A minibinder for a DUF4219 domain-containing protein

The target was a DUF4219 domain-containing protein from Araneoidea, possibly a single domain of it, with the sequence: MEKLTVPELTSSNYFIWALKMKAALSLKRLFSVIENEKPVGLEGKALSDWSTKNEDAVSYVKLSLSDEQALRYANEDNAKTLWEKINPTLLDKLKTEK

The starting binder had the sequence: NNEEEEEEEEEEREEEREEKRKWLRDLLRILNLLQEFLENGPVSEEDREILIELIEILKERIYEVMSEM

Here is the predicted structure of the unmutated complex.
């Protein structure tokens, strides 16, 4: 049985990495936490469910980073914020290399 | 009361269907993104093979989700 594998993020594979990561997260029902803010007023089971999805998404993204990059974002525990920090940094790097 | 229990069960089923619709919407969004990049972007042969595989995986999951609705 084949499973979707997300490659390690490098300076040369951002767009494919991002597409594979978005696909992987969507297949696991986790894409919404990198796209949307945490809903206001969550309590009880709804908060627990959201928090679990957020933690899972953060873990998947960080596991696809080098150890050095994962350490850079070690204190970021919000999936959407983590995603946005990675994307702007790599986009800027790709632009300056051209 | 049976009427209240039946109404609560219907509400729960509708909530589950709505969650599956949201999931399906996300899957279709990502599928569209992959297809647009494959069609319009500069795509290496290696990247083309990756995108085709991802597209097939997403199509299979979309079919599965639809069959459960």
């Amino acid at each position: 049985m084949e499973k979707l594998t997300v490659p390690e993020l490098t300076s040369s594979n951002y767009f494919i990495w991002a597409l594979k990561m978005k696909a992987a997260l969507s297949l696991k029902r986790l894409f919404s936490v990198i796209e949307n803010e945490k809903p206001v007023g969550l309590e009880g089971k709804a908060l627990s469910d959201w928090s679990t999805k957020n933690e899972d998404a953060v873990s998947y993204v960080k596991l696809s980073l080098s150890d050095e990059q994962a350490l850079r974002y070690a204190n970021e525990d919000n999936a959407k914020t983590l995603w946005e920090k990675i994307n702007p940094t790599l986009l800027d790097k790709l632009k300056t290399e051209k | 009361n049976n009427e209240e229990e039946e109404e609560e069960e219907e509400e729960e089923r509708e909530e589950e269907r709505e969650e599956k619709r949201k999931w399906l919407r996300d899957l279709l969004r990502i599928l569209n993104l992959l297809q647009e990049f494959l069609e319009n972007g500069p795509v290496s042969e290696e990247d083309r093979e990756i995108l085709i595989e991802l597209i097939e995986i997403l199509k299979e999951r979309i079919y599965e989700v639809m069959s459960e609705m």

Every structure and effect reported here was predicted by computer, not measured.

The first mutant changed I to R at position 30 and L to P at position 58. The predicted verdict was severely detrimental, and no reliable complex emerged. In the template, the best design so far, I30 in the binder's first helix lay against target K22, A23 and F31, while L58 in the second helix met target L27. Arginine may have brought a long, charged chain into a snug site, and proline, which cannot donate a backbone hydrogen bond, may have distorted the helix.

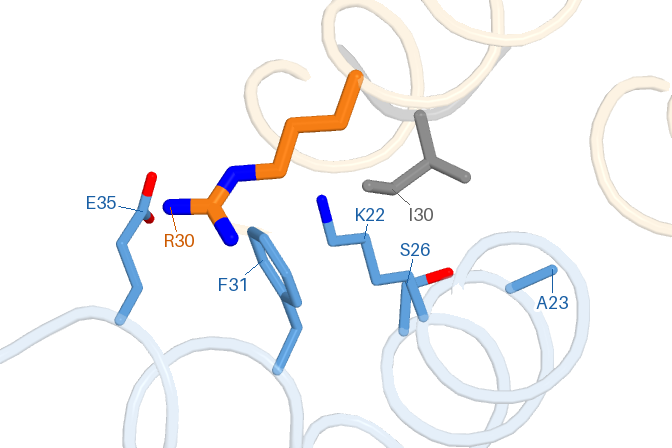
I to R at position 30, overlaid on the template's pose near target K22, A23 and F31, with the old side chain gray, the new one orange and target residues blue. Dashes in these pictures mark polar contacts in a single prediction; some don't hold up in repeat predictions, and the text doesn't count them.

The next mutant combined E to D at position 19, I to R at 30, L to G at 54 and R to A at 61. With these substitutions, binding would probably be badly compromised. The binder could not be placed with certainty. Besides repeating the arginine, the mutant removed the side chain with which L54 met target L4 and K20, and the one with which R61 hydrogen-bonded to the backbone of target L27. Binder E19 had only grazed the target, so it seemed a less likely cause.

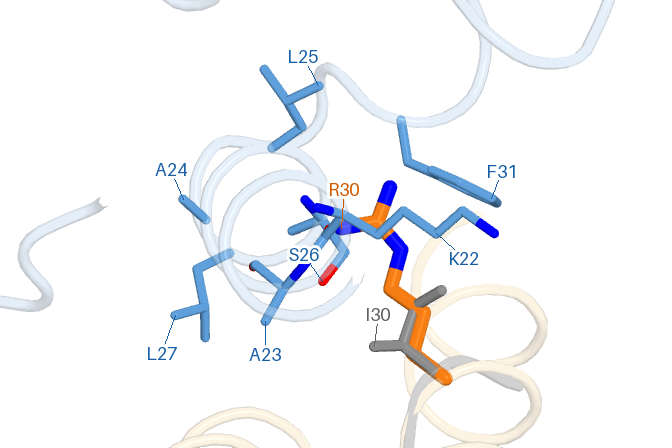
I to R at position 30, superimposed on the template's pose beside target K22, A23, S26 and F31.

Another mutant changed I to V at position 30 and D to N at position 47. Its binding probably improved. V30, one carbon smaller than isoleucine, kept target K22, A23 and F31 and added target S26, while binder R29 came to rest against target F31. N47, in the second helix, touched target I16 as aspartate had, but without a charge. A closer fit or the removal of charge beside a nonpolar residue could each explain the gain. This mutant became the template.

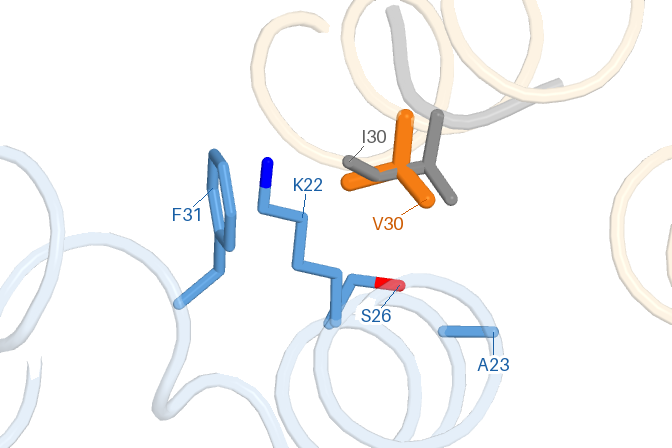
I to V at position 30, with target K22, A23, S26 and F31.

Four substitutions followed: V to H at position 30, L to F at 33, N to I at 47 and L to E at 54. Predicted affinity worsened sharply, with no dependable binding arrangement. Histidine set a polar ring where the compact V30 had fitted, and glutamate put a charge where L54 had covered target L4 and K20. These seemed likelier causes than enlarging L33, which only brushed target K22, or giving target I16 a nonpolar neighbor at position 47.

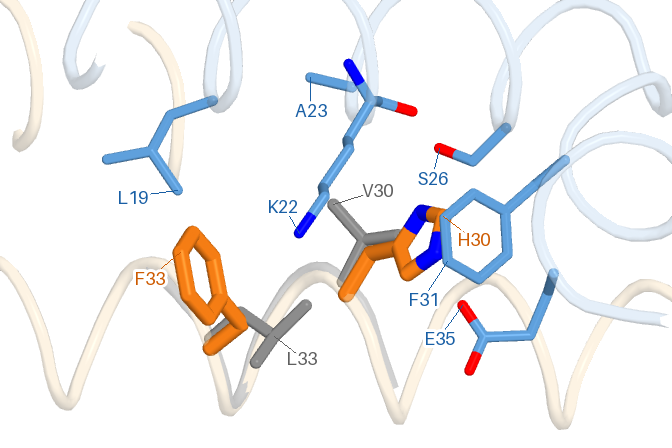
V to H at position 30 and L to F at 33, overlaid on the template's pose near target L19, K22 and F31.

A further mutant changed V to N at position 30 and R to M at position 61. The computed effect, judged against the template, was a large reduction in binding. N30 hydrogen-bonded to target S26 and still touched K22 and F31, but lost A23, which binder L58 now reached. M61 stayed against target L27 without arginine's hydrogen bond. Burying an amide means stripping away its water, a cost that one new hydrogen bond may not have repaid.

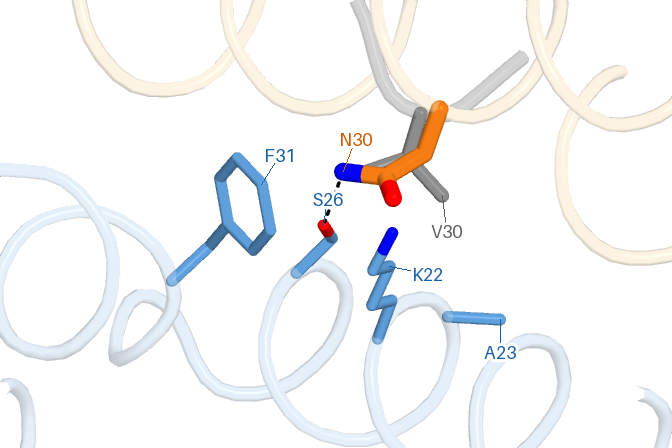
V to N at position 30, among target K22, A23, S26 and F31.

The next mutant carried D to E at position 26, F to Y at 37, I to D at 50 and L to Y at 51. The model judged it highly detrimental. E26 only skimmed target F31, and Y37 kept target L19 but lost F15. D50 gave up isoleucine's hold on target I16 and K20, and Y51 scarcely reached I16. Although binder L54 gained target A23, binder R29 and V30 left F31, and N47 left I16. The more polar side chains appeared to have loosened the nonpolar contacts of both helices.

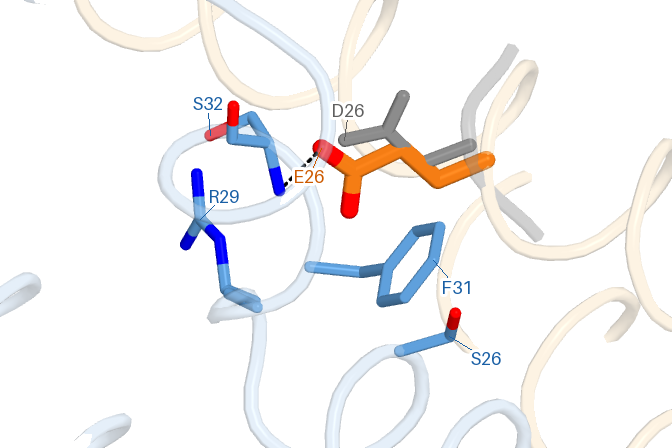
D to E at position 26, beside target S26, R29, F31 and S32.

Another changed D to R at position 26, L to A at 27, I to N at 57 and E to K at 60. Had these substitutions been made, binding would probably have suffered greatly. No trustworthy complex was found. Binder L27 and I57 had flanked target L27 from opposite helices, so shrinking one and making the other polar plausibly dismantled that hydrophobic cluster. Arginine also reversed a charge beside target F31, whereas binder E60 had no lasting contact to lose.

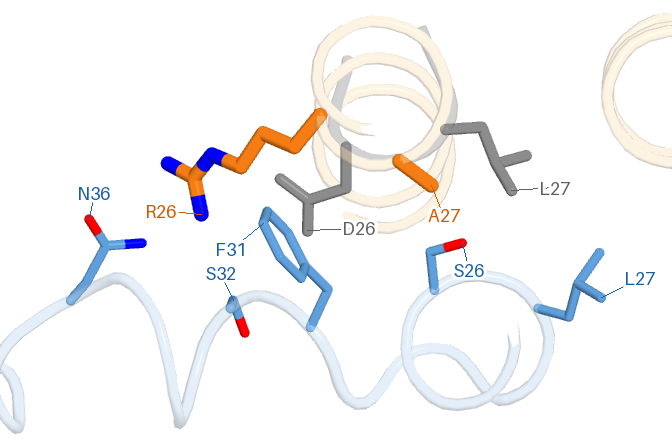
D to R at position 26 and L to A at 27, superimposed on the template's pose near target S26, L27 and F31.

The following mutant changed W to Y at position 23 and R to A at position 61. Its binding probably persisted about unchanged. Y23, in the first helix, lost tryptophan's hydrogen bond to the backbone of target S26, but kept an aromatic face against target R29 and added target L27. A61 hardly reached that leucine. Elsewhere, binder E19 formed a salt bridge with target K53, and binder L51 left target I16. Neither backbone hydrogen bond seemed essential, though the new contacts may have compensated. The template was retained.

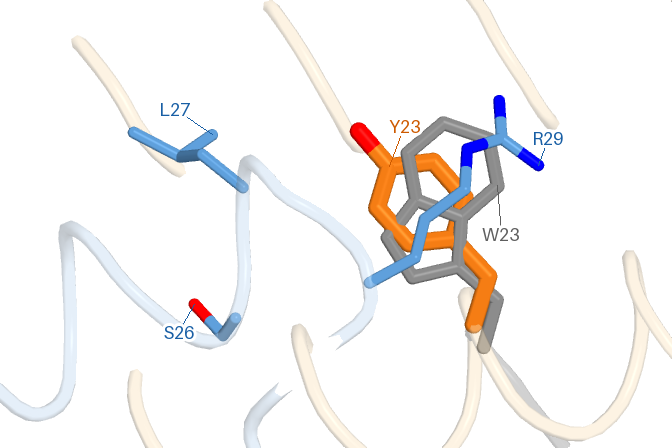
W to Y at position 23, with target S26, L27 and R29.

Next came K to E at position 20 and E to K at position 60. Predicted affinity was roughly maintained. Binder K20 had been at the fringe of target R29, and glutamate turned this pairing of like charges into a salt bridge. Position 60 still had no stable partner, and binder R61 lost its backbone hydrogen bond. Salt bridges at an interface's edge compete with water and often yield little, which may have been the case here. Neither substitution was kept.

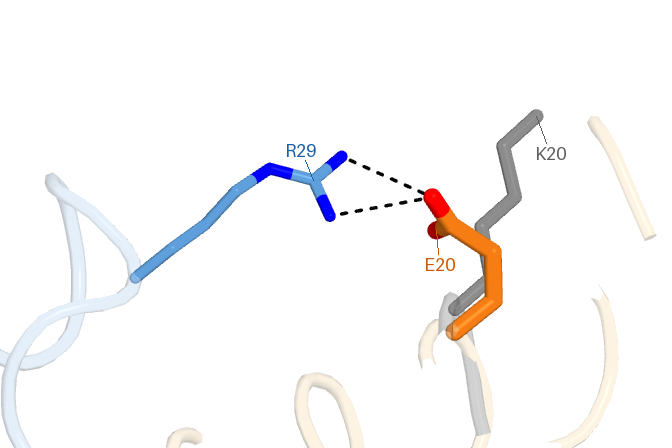
K to E at position 20, beside target R29.

One mutant combined L to E at position 27, L to F at 33, L to F at 51 and L to Q at 54. The expected effect was a steep reduction in binding. The binder's position became uncertain. Glutamate placed a charge against target S26 and L27, and glutamine put an amide against target L4 and K20, both where leucine had offered a water-shunning surface. The two new rings may also have crowded the site, particularly F51 beside target I16.

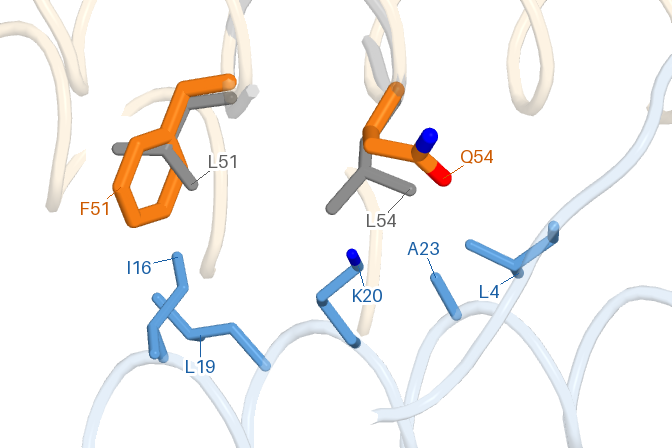
L to Q at position 54 and L to F at 51, overlaid on the template's pose near target L4, I16 and K20.

The next changed E to Y at position 19, D to I at 26, L to K at 34 and L to V at 51. The computed verdict was strongly unfavorable, and no credible pose remained. Binder L34 had rested on target L19, where lysine would bring a positive charge to a hydrocarbon surface near target K20 and K22. Valine also shortened the reach toward target I16, and isoleucine altered the contact with target F31, so the blame could not be assigned.

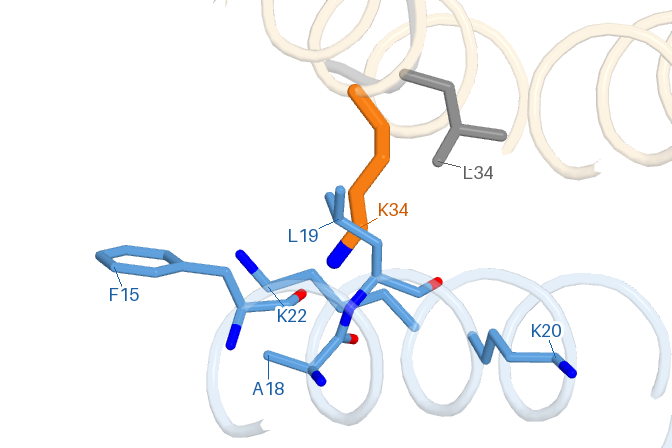
L to K at position 34, superimposed on the template's pose near target F15, L19, K20 and K22.

A double mutant changed W to P at position 23 and D to L at position 26. With this pair, binding would probably be much weaker. The binder adopted a different pose, in which neither position held a steady contact. W23 had engaged target S26 and R29, and D26 had lain against target F31. Unlike the tyrosine tried earlier, proline offered no aromatic face and could have kinked the first helix, though leucine may have contributed.

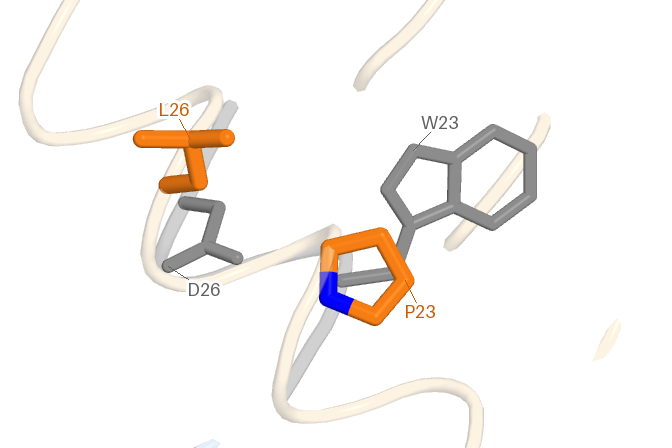
W to P at position 23 and D to L at 26, with the old binder laid onto the new pose and no target residue close enough to be drawn.

Another mutant carried W to D at position 23, D to I at 26, I to Y at 50 and E to N at 60. Its binding probably deteriorated severely, and the model settled on no convincing complex. Aspartate might in principle pair with target R29, but it lacked the broad ring that had covered that residue. Tyrosine may have been too bulky for the place I50 filled against target I16 and K20, and the contact of D26 with target F31 was again altered.

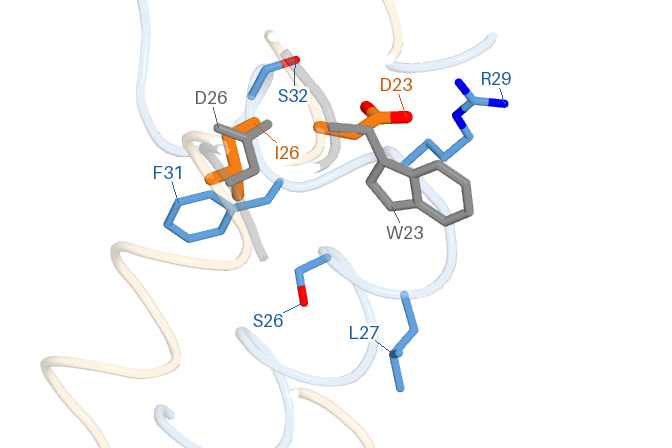
W to D at position 23 and D to I at 26, overlaid on the template's pose near target S26, R29 and F31.

The next pair was D to E at position 26 and L to I at position 27. Modelled affinity fell drastically, leaving no well-defined pose. Both substitutions preserved chemical character, so shape was the likely issue. Glutamate is one carbon longer than aspartate and had made poor contact with target F31 in an earlier mutant. Isoleucine branches closer to the backbone than leucine and may have fitted less well against target S26 and L27.

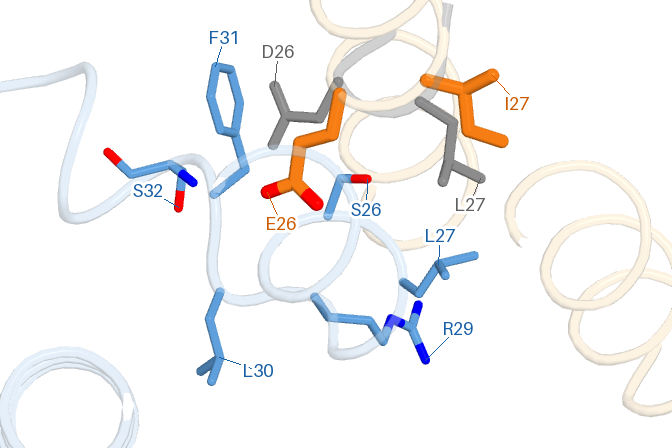
D to E at position 26 and L to I at 27, superimposed on the template's pose beside target S26, L27 and F31.

A further mutant combined F to A at position 37, G to Q at 41, R to K at 61 and S to A at 67. The predicted effect, relative to the template, was an improvement. A37 kept target F15 while giving up L19, and V43 in the binder's loop now met F15 too. Binder L51 touched both target I16 and L19. Removing the ring may have let these neighbors settle closer. K61 stayed against target L27 without the hydrogen bond, and Q41 and A67 made no lasting contact. No one substitution could be credited, and all four passed into the new template.

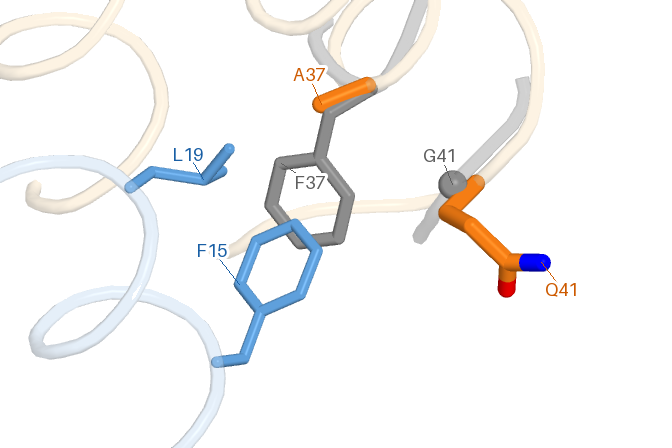
F to A at position 37 and G to Q at 41, with target F15 and L19.

The next mutant changed Q to E at position 35 and L to V at position 51. The predicted verdict was heavily detrimental, with no reliable placement of the binder. Q35 had no steady partner on the target, whereas L51 spanned target I16 and L19. The shorter valine, which also favors helices less, was therefore the likelier cause, although an effect of the added charge was not excluded.

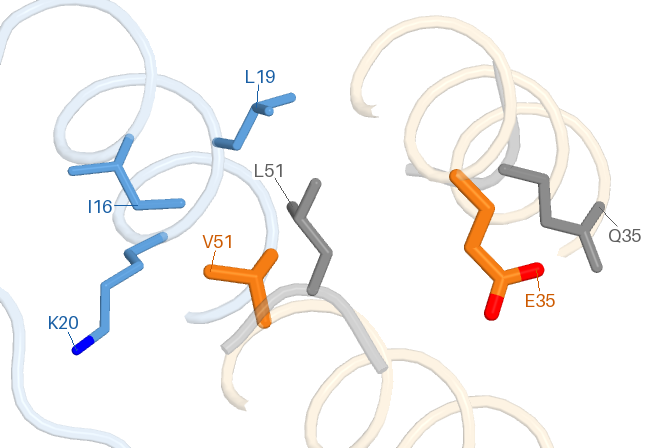
L to V at position 51 and Q to E at 35, overlaid on the template's pose with target I16, L19 and K20.

Another combined D to G at position 26, L to I at 33, E to K at 39 and L to V at 51. If these were made, binding would probably be seriously impaired. The complex again lacked a dependable structure. Glycine removed the side chain facing target F31 and could have loosened the helix, while valine again shortened position 51. Binder L33 had only brushed target L19 and K22, and E39 had no stable contact, so these seemed lesser factors.

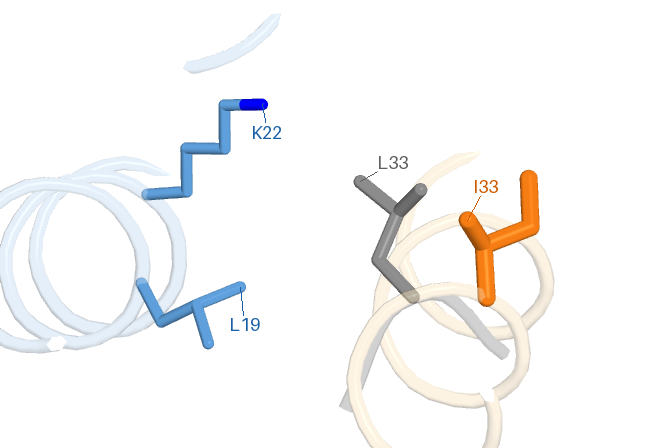
L to I at position 33, superimposed on the template's pose near target L19 and K22.

The following mutant changed D to N at position 26, L to Q at 27, L to T at 51 and K to E at 61. Its binding probably declined steeply, and no pose could be trusted. Glutamine and threonine brought polar groups to separate hydrophobic sites, one at target L27 and the other at target I16 and L19, which may have sufficed. The charge changes beside target F31 and L27 could not be judged separately.

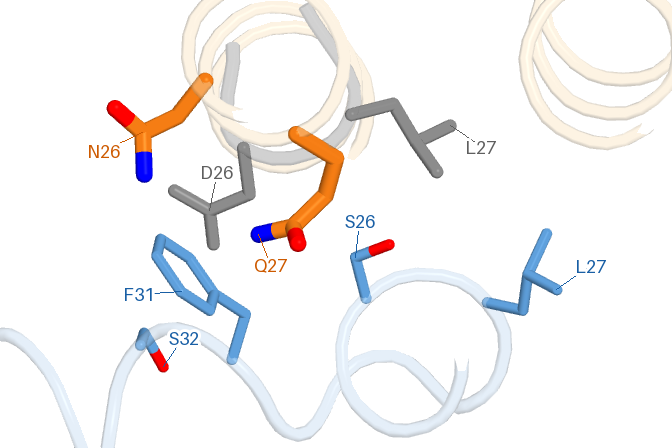
L to Q at position 27 and D to N at 26, overlaid on the template's pose near target S26, L27 and F31.

Another mutant carried E to G at position 19, V to I at 43, I to V at 57 and L to M at 58. Predicted affinity worsened greatly, without a convincing bound arrangement. Binder I57 and L58 had both touched target L27, and V43 had met target F15. Their replacements were all still nonpolar, so the contacts alone did not explain so large a loss. Small misfits may have added up, or glycine may have weakened the first helix.

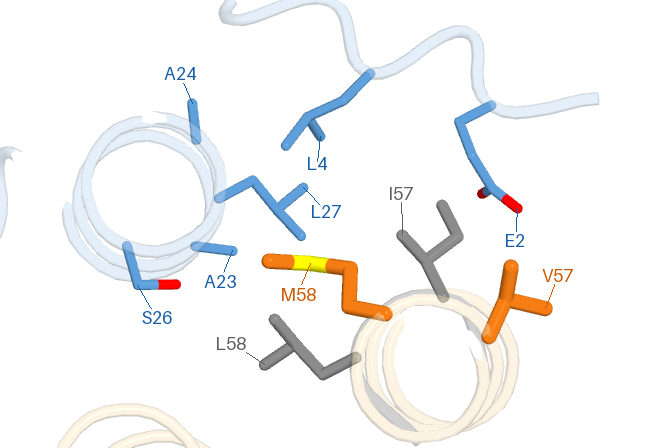
I to V at position 57 and L to M at 58, superimposed on the template's pose near target L4, A23 and L27.

The best design carried I to V at position 30, F to A at 37, G to Q at 41, D to N at 47, R to K at 61 and S to A at 67. It was predicted to bind far better than the starting binder, with a confidently modelled interface. Its sequence was: NNEEEEEEEEEEREEEREEKRKWLRDLLRVLNLLQEALENQPVSEENREILIELIEILKEKIYEVMAEM

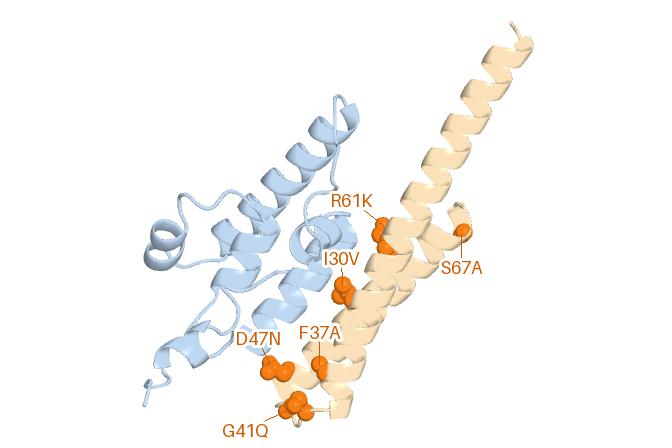
The whole final complex, with the target pale blue, the binder pale orange and side chains that differ from the start as orange spheres.

The predictions favored a closely fitted, largely nonpolar face spread over both binder helices. Binder L27, I57 and L58 gathered around target L27, while binder L34, I50, L51 and L54 covered target L4, I16, L19 and K20. Position 30 suited a compact aliphatic residue against target K22, A23, S26 and F31, and small nonpolar residues at 37 and 43 served target F15. At the edges, the favored binder had an aromatic ring at 23 against target R29, aspartate at 26 beside target F31, arginine at 29 paired with target E35, and neutral asparagine at 47 beside target I16. Position 61 tolerated arginine, lysine or alanine, and extra salt bridges brought no evident gain.

The predictions disfavored polar or charged residues at positions 27, 30, 34, 50, 51 and 54, and proline or glycine within the helices. Every mutant that altered binder D26, L27 or L51 was predicted to be far worse, even with a similar side chain. Because substitutions always came in groups, these preferences remained inferences, but together they suggested that precise hydrophobic fit mattered more to this target than additional polar bonds.